Mutating a minibinder against a Saponaria phosphotransfer protein

The binder covers a largely helical surface of the histidine-containing phosphotransfer protein from Saponaria officinalis, where aromatic and aliphatic side chains lie among small residues and charged groups. The structures described here are predictions, and the rankings are computed from their interfaces rather than measured.

The target sequence is: MAAGSKESLLRTMDAIITELEQEGLINKYFRLSSQLKEVNGPYFFANLLLTFISDTHNALMEIAKLLDEEFVNFDALDQIAIKLKGSASCIGLVCISRACANLRCGIDVKSHIGCIQAKNEIQHEFGRIHARLDAITQLEQQLILN

The starting binder, 77 residues long, is: EDEDYVRLDDFVYFLLLLLEQNGGKPLTFEEVKELFKEEMKEYMEENGEEYDDEDLSDDDYFKILVAILRKLKEKEQ

Modelled complex:
Amino acid sequence: MAAGSKESLLRTMDAIITELEQEGLINKYFRLSSQLKEVNGPYFFANLLLTFISDTHNALMEIAKLLDEEFVNFDALDQIAIKLKGSASCIGLVCISRACANLRCGIDVKSHIGCIQAKNEIQHEFGRIHARLDAITQLEQQLILN
Amino acid sequence: EDEDYVRLDDFVYFLLLLLEQNGGKPLTFEEVKELFKEEMKEYMEENGEEYDDEDLSDDDYFKILVAILRKLKEKEQ
Repeated sequence: MAAGSKESLLRTMDAIITELEQEGLINKYFRLSSQLKEVNGPYFFANLLLTFISDTHNALMEIAKLLDEEFVNFDALDQIAIKLKGSASCIGLVCISRACANLRCGIDVKSHIGCIQAKNEIQHEFGRIHARLDAITQLEQQLILN
Repeated sequence: EDEDYVRLDDFVYFLLLLLEQNGGKPLTFEEVKELFKEEMKEYMEENGEEYDDEDLSDDDYFKILVAILRKLKEKEQ
């Protein structure tokens, strides 16, 4: 019988989230966002994390392409930054949200170097939590199957 | 509060993402922002606060977001 596997999955997921909280990488909105599955259905949080991971990867690729152009389209860059910041902030990914705000600061002053540094910061902060977001997503999916 | 608080537009973009995630009808940013503003107005009236959104905390905005999601789910039946 697989009854113990559900409790084990929940403990494993809680341990990962607790570690992220202790490292200061997430705030209380991460756990609050996970609770929205009680409103939006059991797949909500897994799908949210999958979408965020994919969107962040695509955003970093597009930001790099825009910054590599001879003439930087700062308006297009800002649209990406705004969307990524909104998602990160509300999910509670504090360090990624702050990196996005730094990108917007670089955009405001049209600093190419500032924007590259902020893009690298976003990539760095995403790299710090990416594997653990994947692990949480897989645990959420396994909880649904049980 | 510090420099990394969540702004109204951040919550509007998050709600837009959530609505698209649930397979809902495509709404524009402005349409979602108006939904948020209407719920925010109701929230401020119920709590006896000014209609000005300058004093709302991130917790207030999150409660408003939850209220919107519940109302939309009730409409789906």

The binder uses its first and third helices. On the first, F14 rests against target L48, C90 and I91, L18 meets target F44, and D10 pairs with target K85. The third runs past target K28, Y29, L32, L36 and V39. All mutations are in the binder, and each mutant is made from and compared with the baseline, the best design up to that point.

D4->Y/F11->E/F62->L ranks lower than the starting design. Binder D4 has no consistent partner, but F11 lies on target C90 and F62 on target Y29 and L32. The mutant cannot be placed reliably on the target. Losing two aromatic contacts, one of them to a charged side chain, is a plausible cause, though the effects cannot be separated.

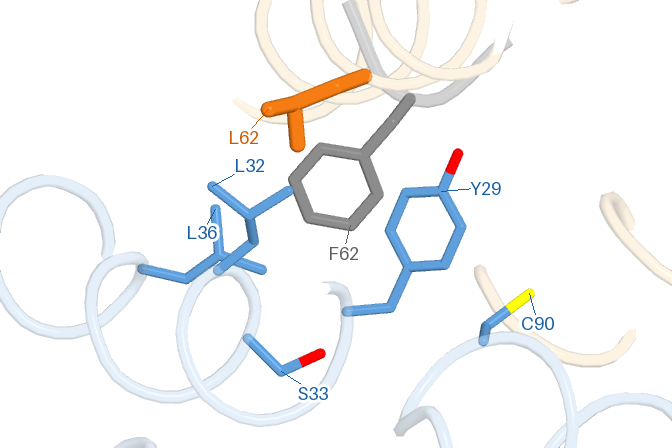
F62->L, with the mutant laid onto the earlier pose near target Y29, L32 and L36; the old side chain is gray, the new one orange and target residues blue. Throughout, dashed lines are the polar contacts of just the one model drawn; some don't hold up in repeat predictions, and the text doesn't count them.

Y5->R ranks higher and becomes the baseline. Neither side chain holds a lasting contact with the target from this position in the N-terminal loop. The neighboring binder V6 now touches target Y29, so the benefit may come indirectly, from how the loop settles.

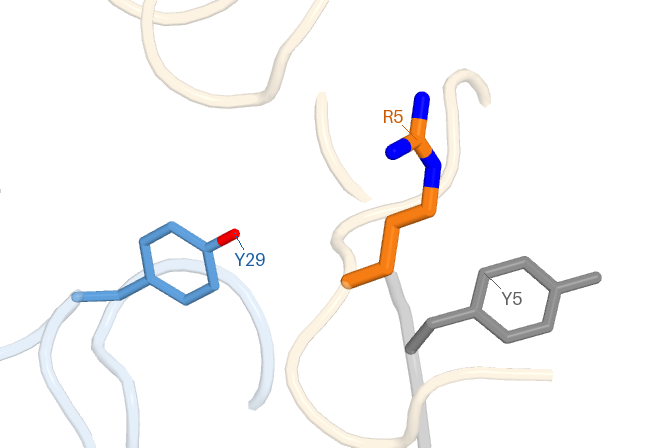
Y5->R, shown with target Y29.

With F14->H/L69->Y/K73->Y, the design ranks far lower. In the baseline, binder F14 sits against target L48, C90 and I91, while L69 meets target N40 and K73 only grazes target V39 and N40. No dependable binding mode emerges. A smaller, polar histidine seems poorly suited to the nonpolar patch under F14, but the two new tyrosines may also contribute.

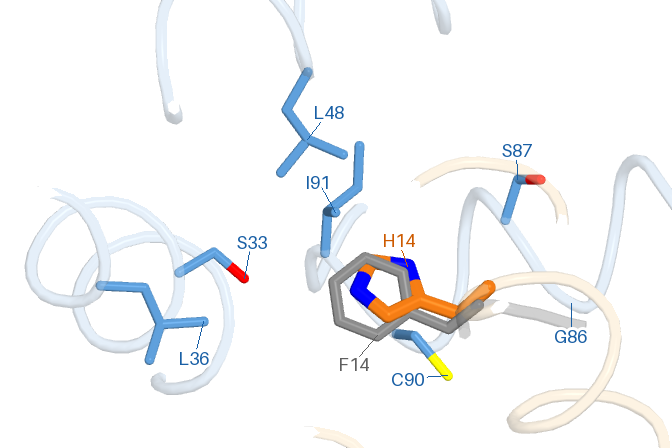
F14->H beside target L48, C90 and I91.

L18->H/E20->D/F62->L also ranks far lower. Binder L18 and F62 normally cover target F44 and Y29, respectively, and E20 forms a salt bridge with target K83 while lying near the like-charged target D55. The mutant's placement is uncertain. Making one hydrophobic contact polar, shrinking another and shortening the acid could each weaken the predicted interface.

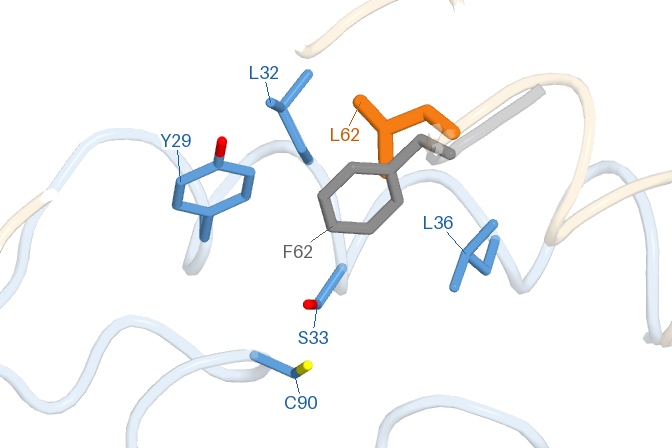
F62->L among target Y29, L32, S33 and L36.

The mutant D10->R/F62->N/K73->Y falls far down the ranking, with no trustworthy position on the target. Binder D10 had paired with target K85 and rested on target G86 and S89, so arginine would bring a positive charge toward a lysine. Asparagine also removes the ring that binder F62 lays on target Y29. Either could matter more than the change at the peripheral K73, but none is tested alone here.

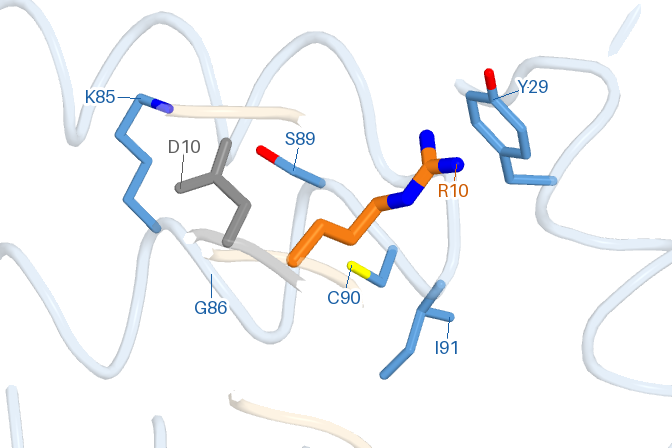
D10->R, with the mutant laid onto the earlier pose near target K85, G86 and S89.

E3->K ranks lower. The binder's glutamate forms a salt bridge with target R98, whereas the lysine hydrogen-bonds to target N102. Binder D59 gains a hydrogen bond to target Y29, but binder V6 and D58 lose their packing and hydrogen bond to that ring, respectively, and D10 leaves target S89. The new bonds apparently do not make up for these losses.

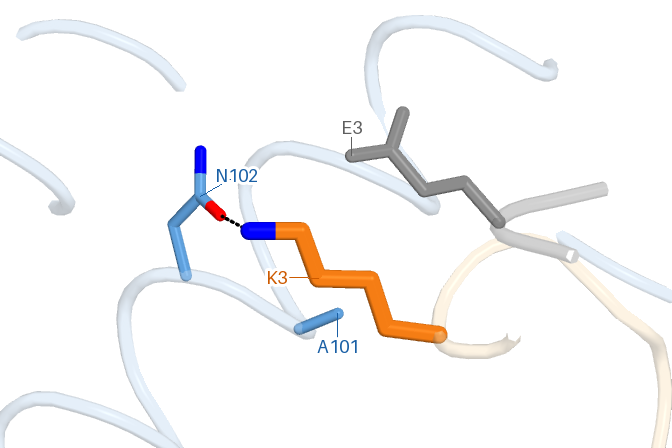
E3->K near target A101 and N102, with the old binder laid onto the new pose.

A neutral replacement, E3->L, likewise ranks lower. The leucine finds no regular partner, and the same binder contacts at V6, D10 and D58 disappear, despite gains that include binder L69 on target L36 and K73 on target V39. Since both replacements give up the salt bridge to target R98, losing the acid is a likelier explanation than gaining a positive charge.

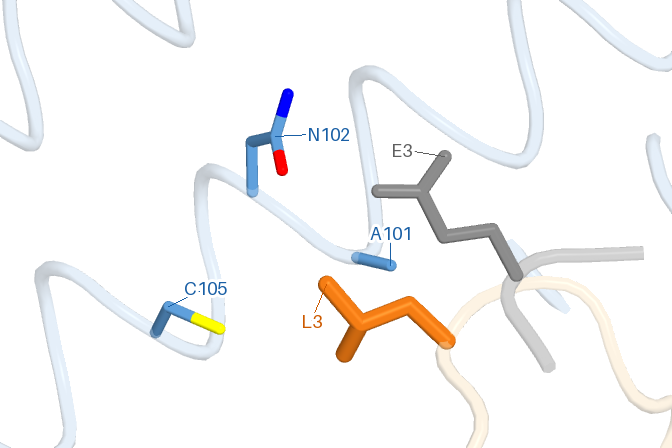
E3->L near target A101, N102 and C105, with the old binder laid onto the new pose.

F14->Y/L69->I ranks below the baseline. The binder's tyrosine keeps the contacts with target L48, C90 and I91 and adds a hydrogen bond to target S33, while isoleucine makes less contact with target N40 than leucine did. The hydroxyl may be costly to bury even with a partner, or the looser fit at binder position 69 may be responsible.

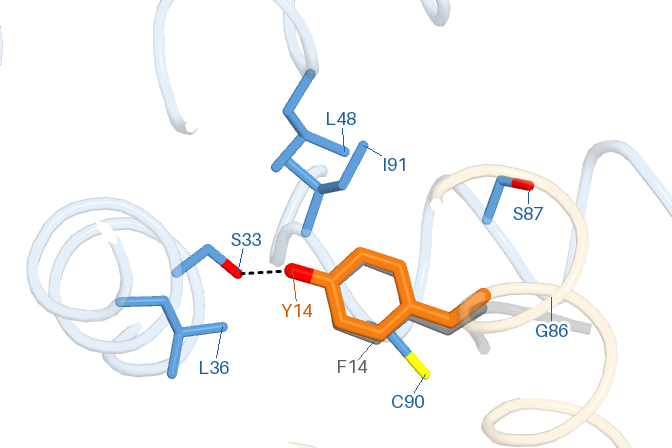
F14->Y with target S33, L48, C90 and I91.

For R7->W/Y13->L/K73->H, the rank is far lower. Of these binder residues, only Y13 has substantial contacts, lying across target I82 and K83, and the mutant has no convincing docked arrangement. Leucine may cover that surface less well than a broad ring, although the other mutations could have effects of their own.

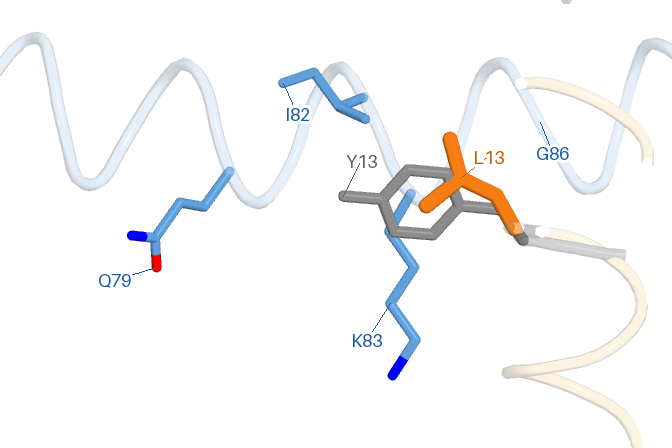
Y13->L beside target Q79, I82, K83 and G86.

D10->L on its own ranks far lower, and the prediction no longer settles on a reliable complex. Binder D10 pairs with target K85 next to target G86 and S89. Leucine occupies broadly similar space but cannot form a salt bridge, which suggests that the negative charge is an important anchor.

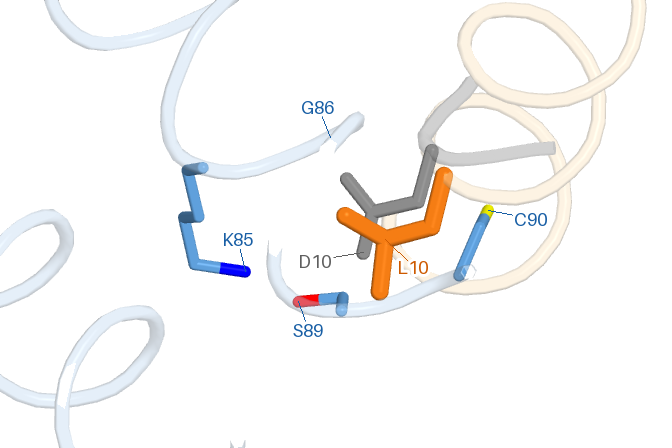
D10->L with target K85, G86, S89 and C90.

D58->P ranks about level with the baseline and is not kept. Proline still rests on target Y29 but cannot make the aspartate's hydrogen bond. Binder D59 takes up hydrogen bonding to that tyrosine and F62 reaches target L36, while L17 loses target T51. These exchanges seem to cancel.

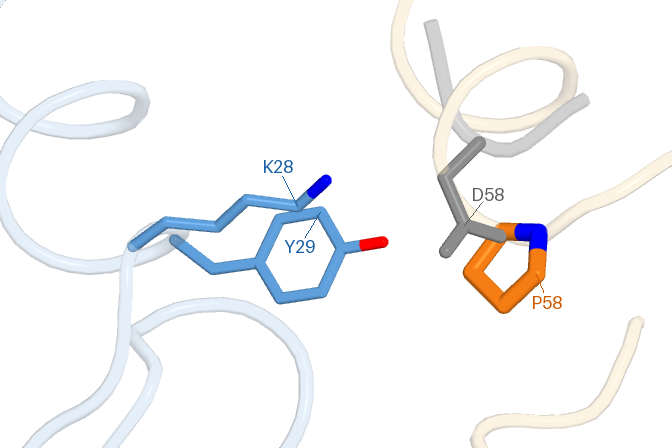
D58->P next to target K28 and Y29.

V6->P ranks higher and is carried forward. The binder's valine touches only target Y29, whereas proline also reaches target S89 and C90. Its compact ring may both fit this spot and stiffen the loop. Elsewhere, binder D58 gains a salt bridge to target K28 and F62 meets target S33, although D10 loses touch with target S89.

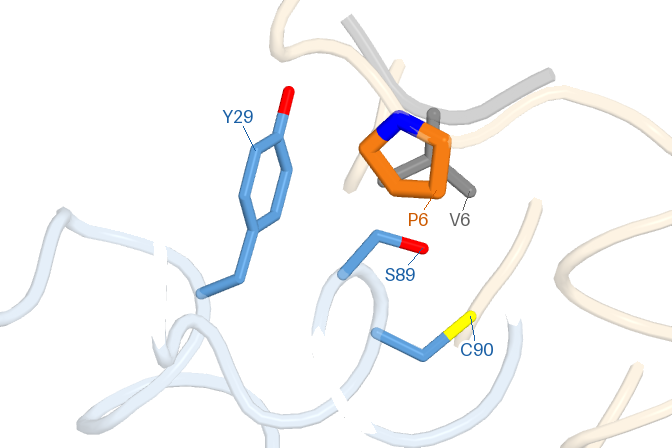
V6->P with target Y29, S89 and C90.

Q21->V/V66->Y ranks higher, and both mutations enter the baseline. Binder V21 gives up the glutamine's hydrogen bond to target T51, stays against target N47 and T51, and adds target F44 and L48. Binder Y66 keeps the valine's contacts with target L36 and V39 and hydrogen-bonds to the backbone of target L32. Binder L17, L18 and N22 also gain contacts, with target L48, L36 and F44 respectively. Fuller coverage of the hydrophobic surface probably helps, but the credit belongs to the pair.

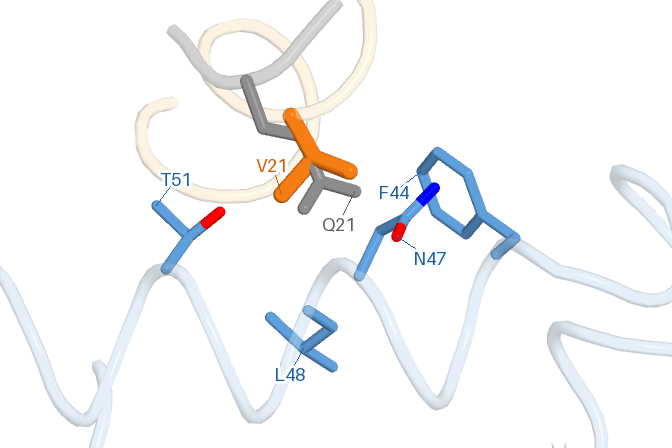
Q21->V against target F44, N47, L48 and T51.

L17->I/L18->E/D58->K ranks far lower and yields no credible placement. Binder L17 had covered target L48 and T51, and L18 target L36, F44 and L48, an unwelcoming environment for glutamate. Lysine at binder position 58 would also turn the salt bridge with target K28 into a meeting of like charges. Either charge change could contribute, as could the altered branching at 17.

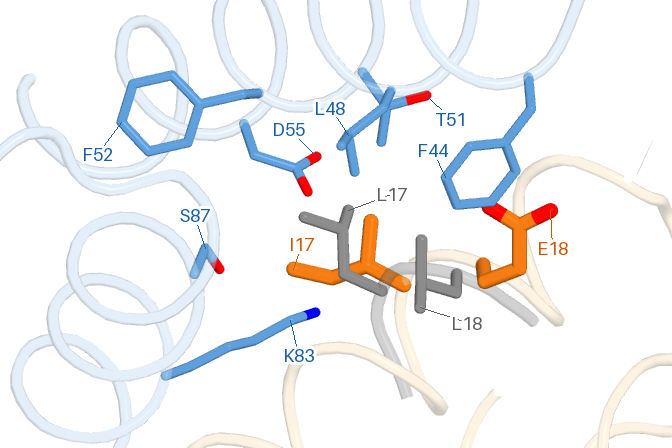
L17->I and L18->E near target F44, L48, T51 and F52.

The conservative set R5->K/D10->E/R70->K ranks lower. Binder positions 5 and 70 merely brush target Y29 and V39, before and after. Binder E10 preserves the salt bridge to target K85 and the contact with target G86, and also lies along the lysine. The contacts do not explain the drop.

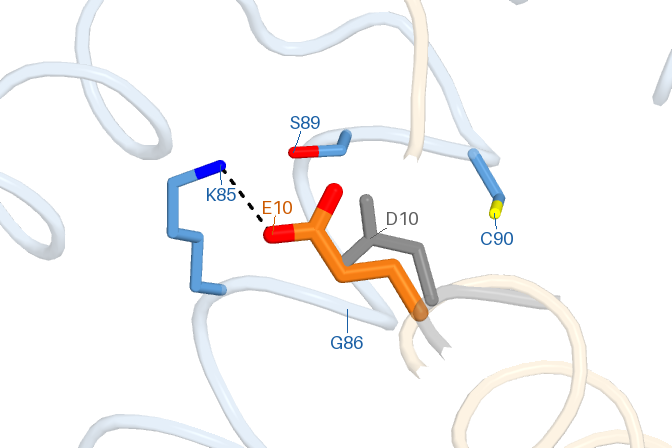
D10->E beside target K85, G86, S89 and C90.

D10->E/F11->Y/Y66->F ranks higher and replaces the baseline. Binder E10 again pairs with and lies along target K85, and Y11 stays on target C90. Binder F66 loses the hydrogen bond to the target L32 backbone but adds target Q35 to its contacts with L36 and V39. Binder L69 gains target F44, while D58 loses its salt bridge to target K28. Better packing along the third helix may contribute. D10->E appears in both a lower-ranked and a higher-ranked mutant, so its own effect remains unresolved.

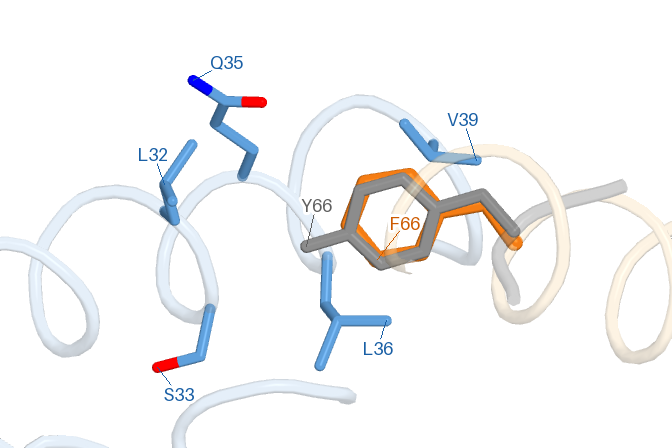
Y66->F with target L32, Q35, L36 and V39.

This mutant is the best design overall. It ranks far above the start, has a confidently predicted interface, and carries Y5->R/V6->P/D10->E/F11->Y/Q21->V/V66->F.

Its sequence is: EDEDRPRLDEYVYFLLLLLEVNGGKPLTFEEVKELFKEEMKEYMEENGEEYDDEDLSDDDYFKILFAILRKLKEKEQ

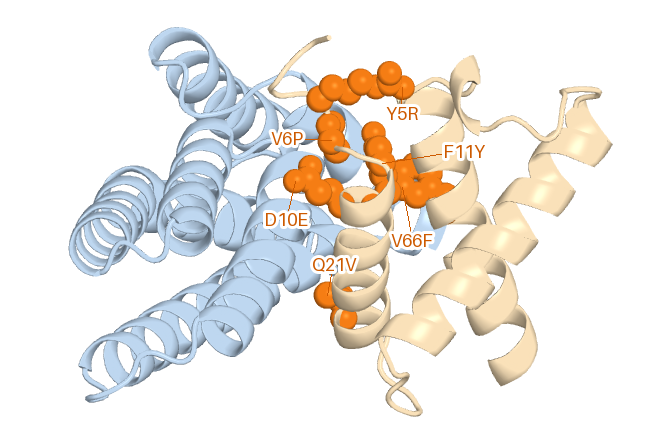
The final complex, with the target pale blue, the binder pale orange and side chains that differ from the start as orange spheres.

The predictions favor a binder that covers the target's hydrophobic surface and meets its basic edge with acids. On the first helix, that means phenylalanine at 14 for target L48, C90 and I91, aliphatic residues at 17, 18 and 21 for target F44, L48 and T51, and aromatic rings at 11 and 13 for target C90 and I82. On the third, phenylalanines at 62 and 66 cover the stretch from target Y29 to V39. Most of these preferences are inferred from combined mutations.

Single mutations give firmer support for an acid at binder position 10 facing target K85, proline at 6 against target Y29, S89 and C90, and arginine over tyrosine at 5. They also favor keeping the acid at binder position 3, although D4 is the partner of target R98 in the final model. The predictions argue against removing these acids, putting polar or charged groups on the hydrophobic patch, or shrinking the aromatic contacts, and an added hydrogen bond is no guarantee of a higher rank.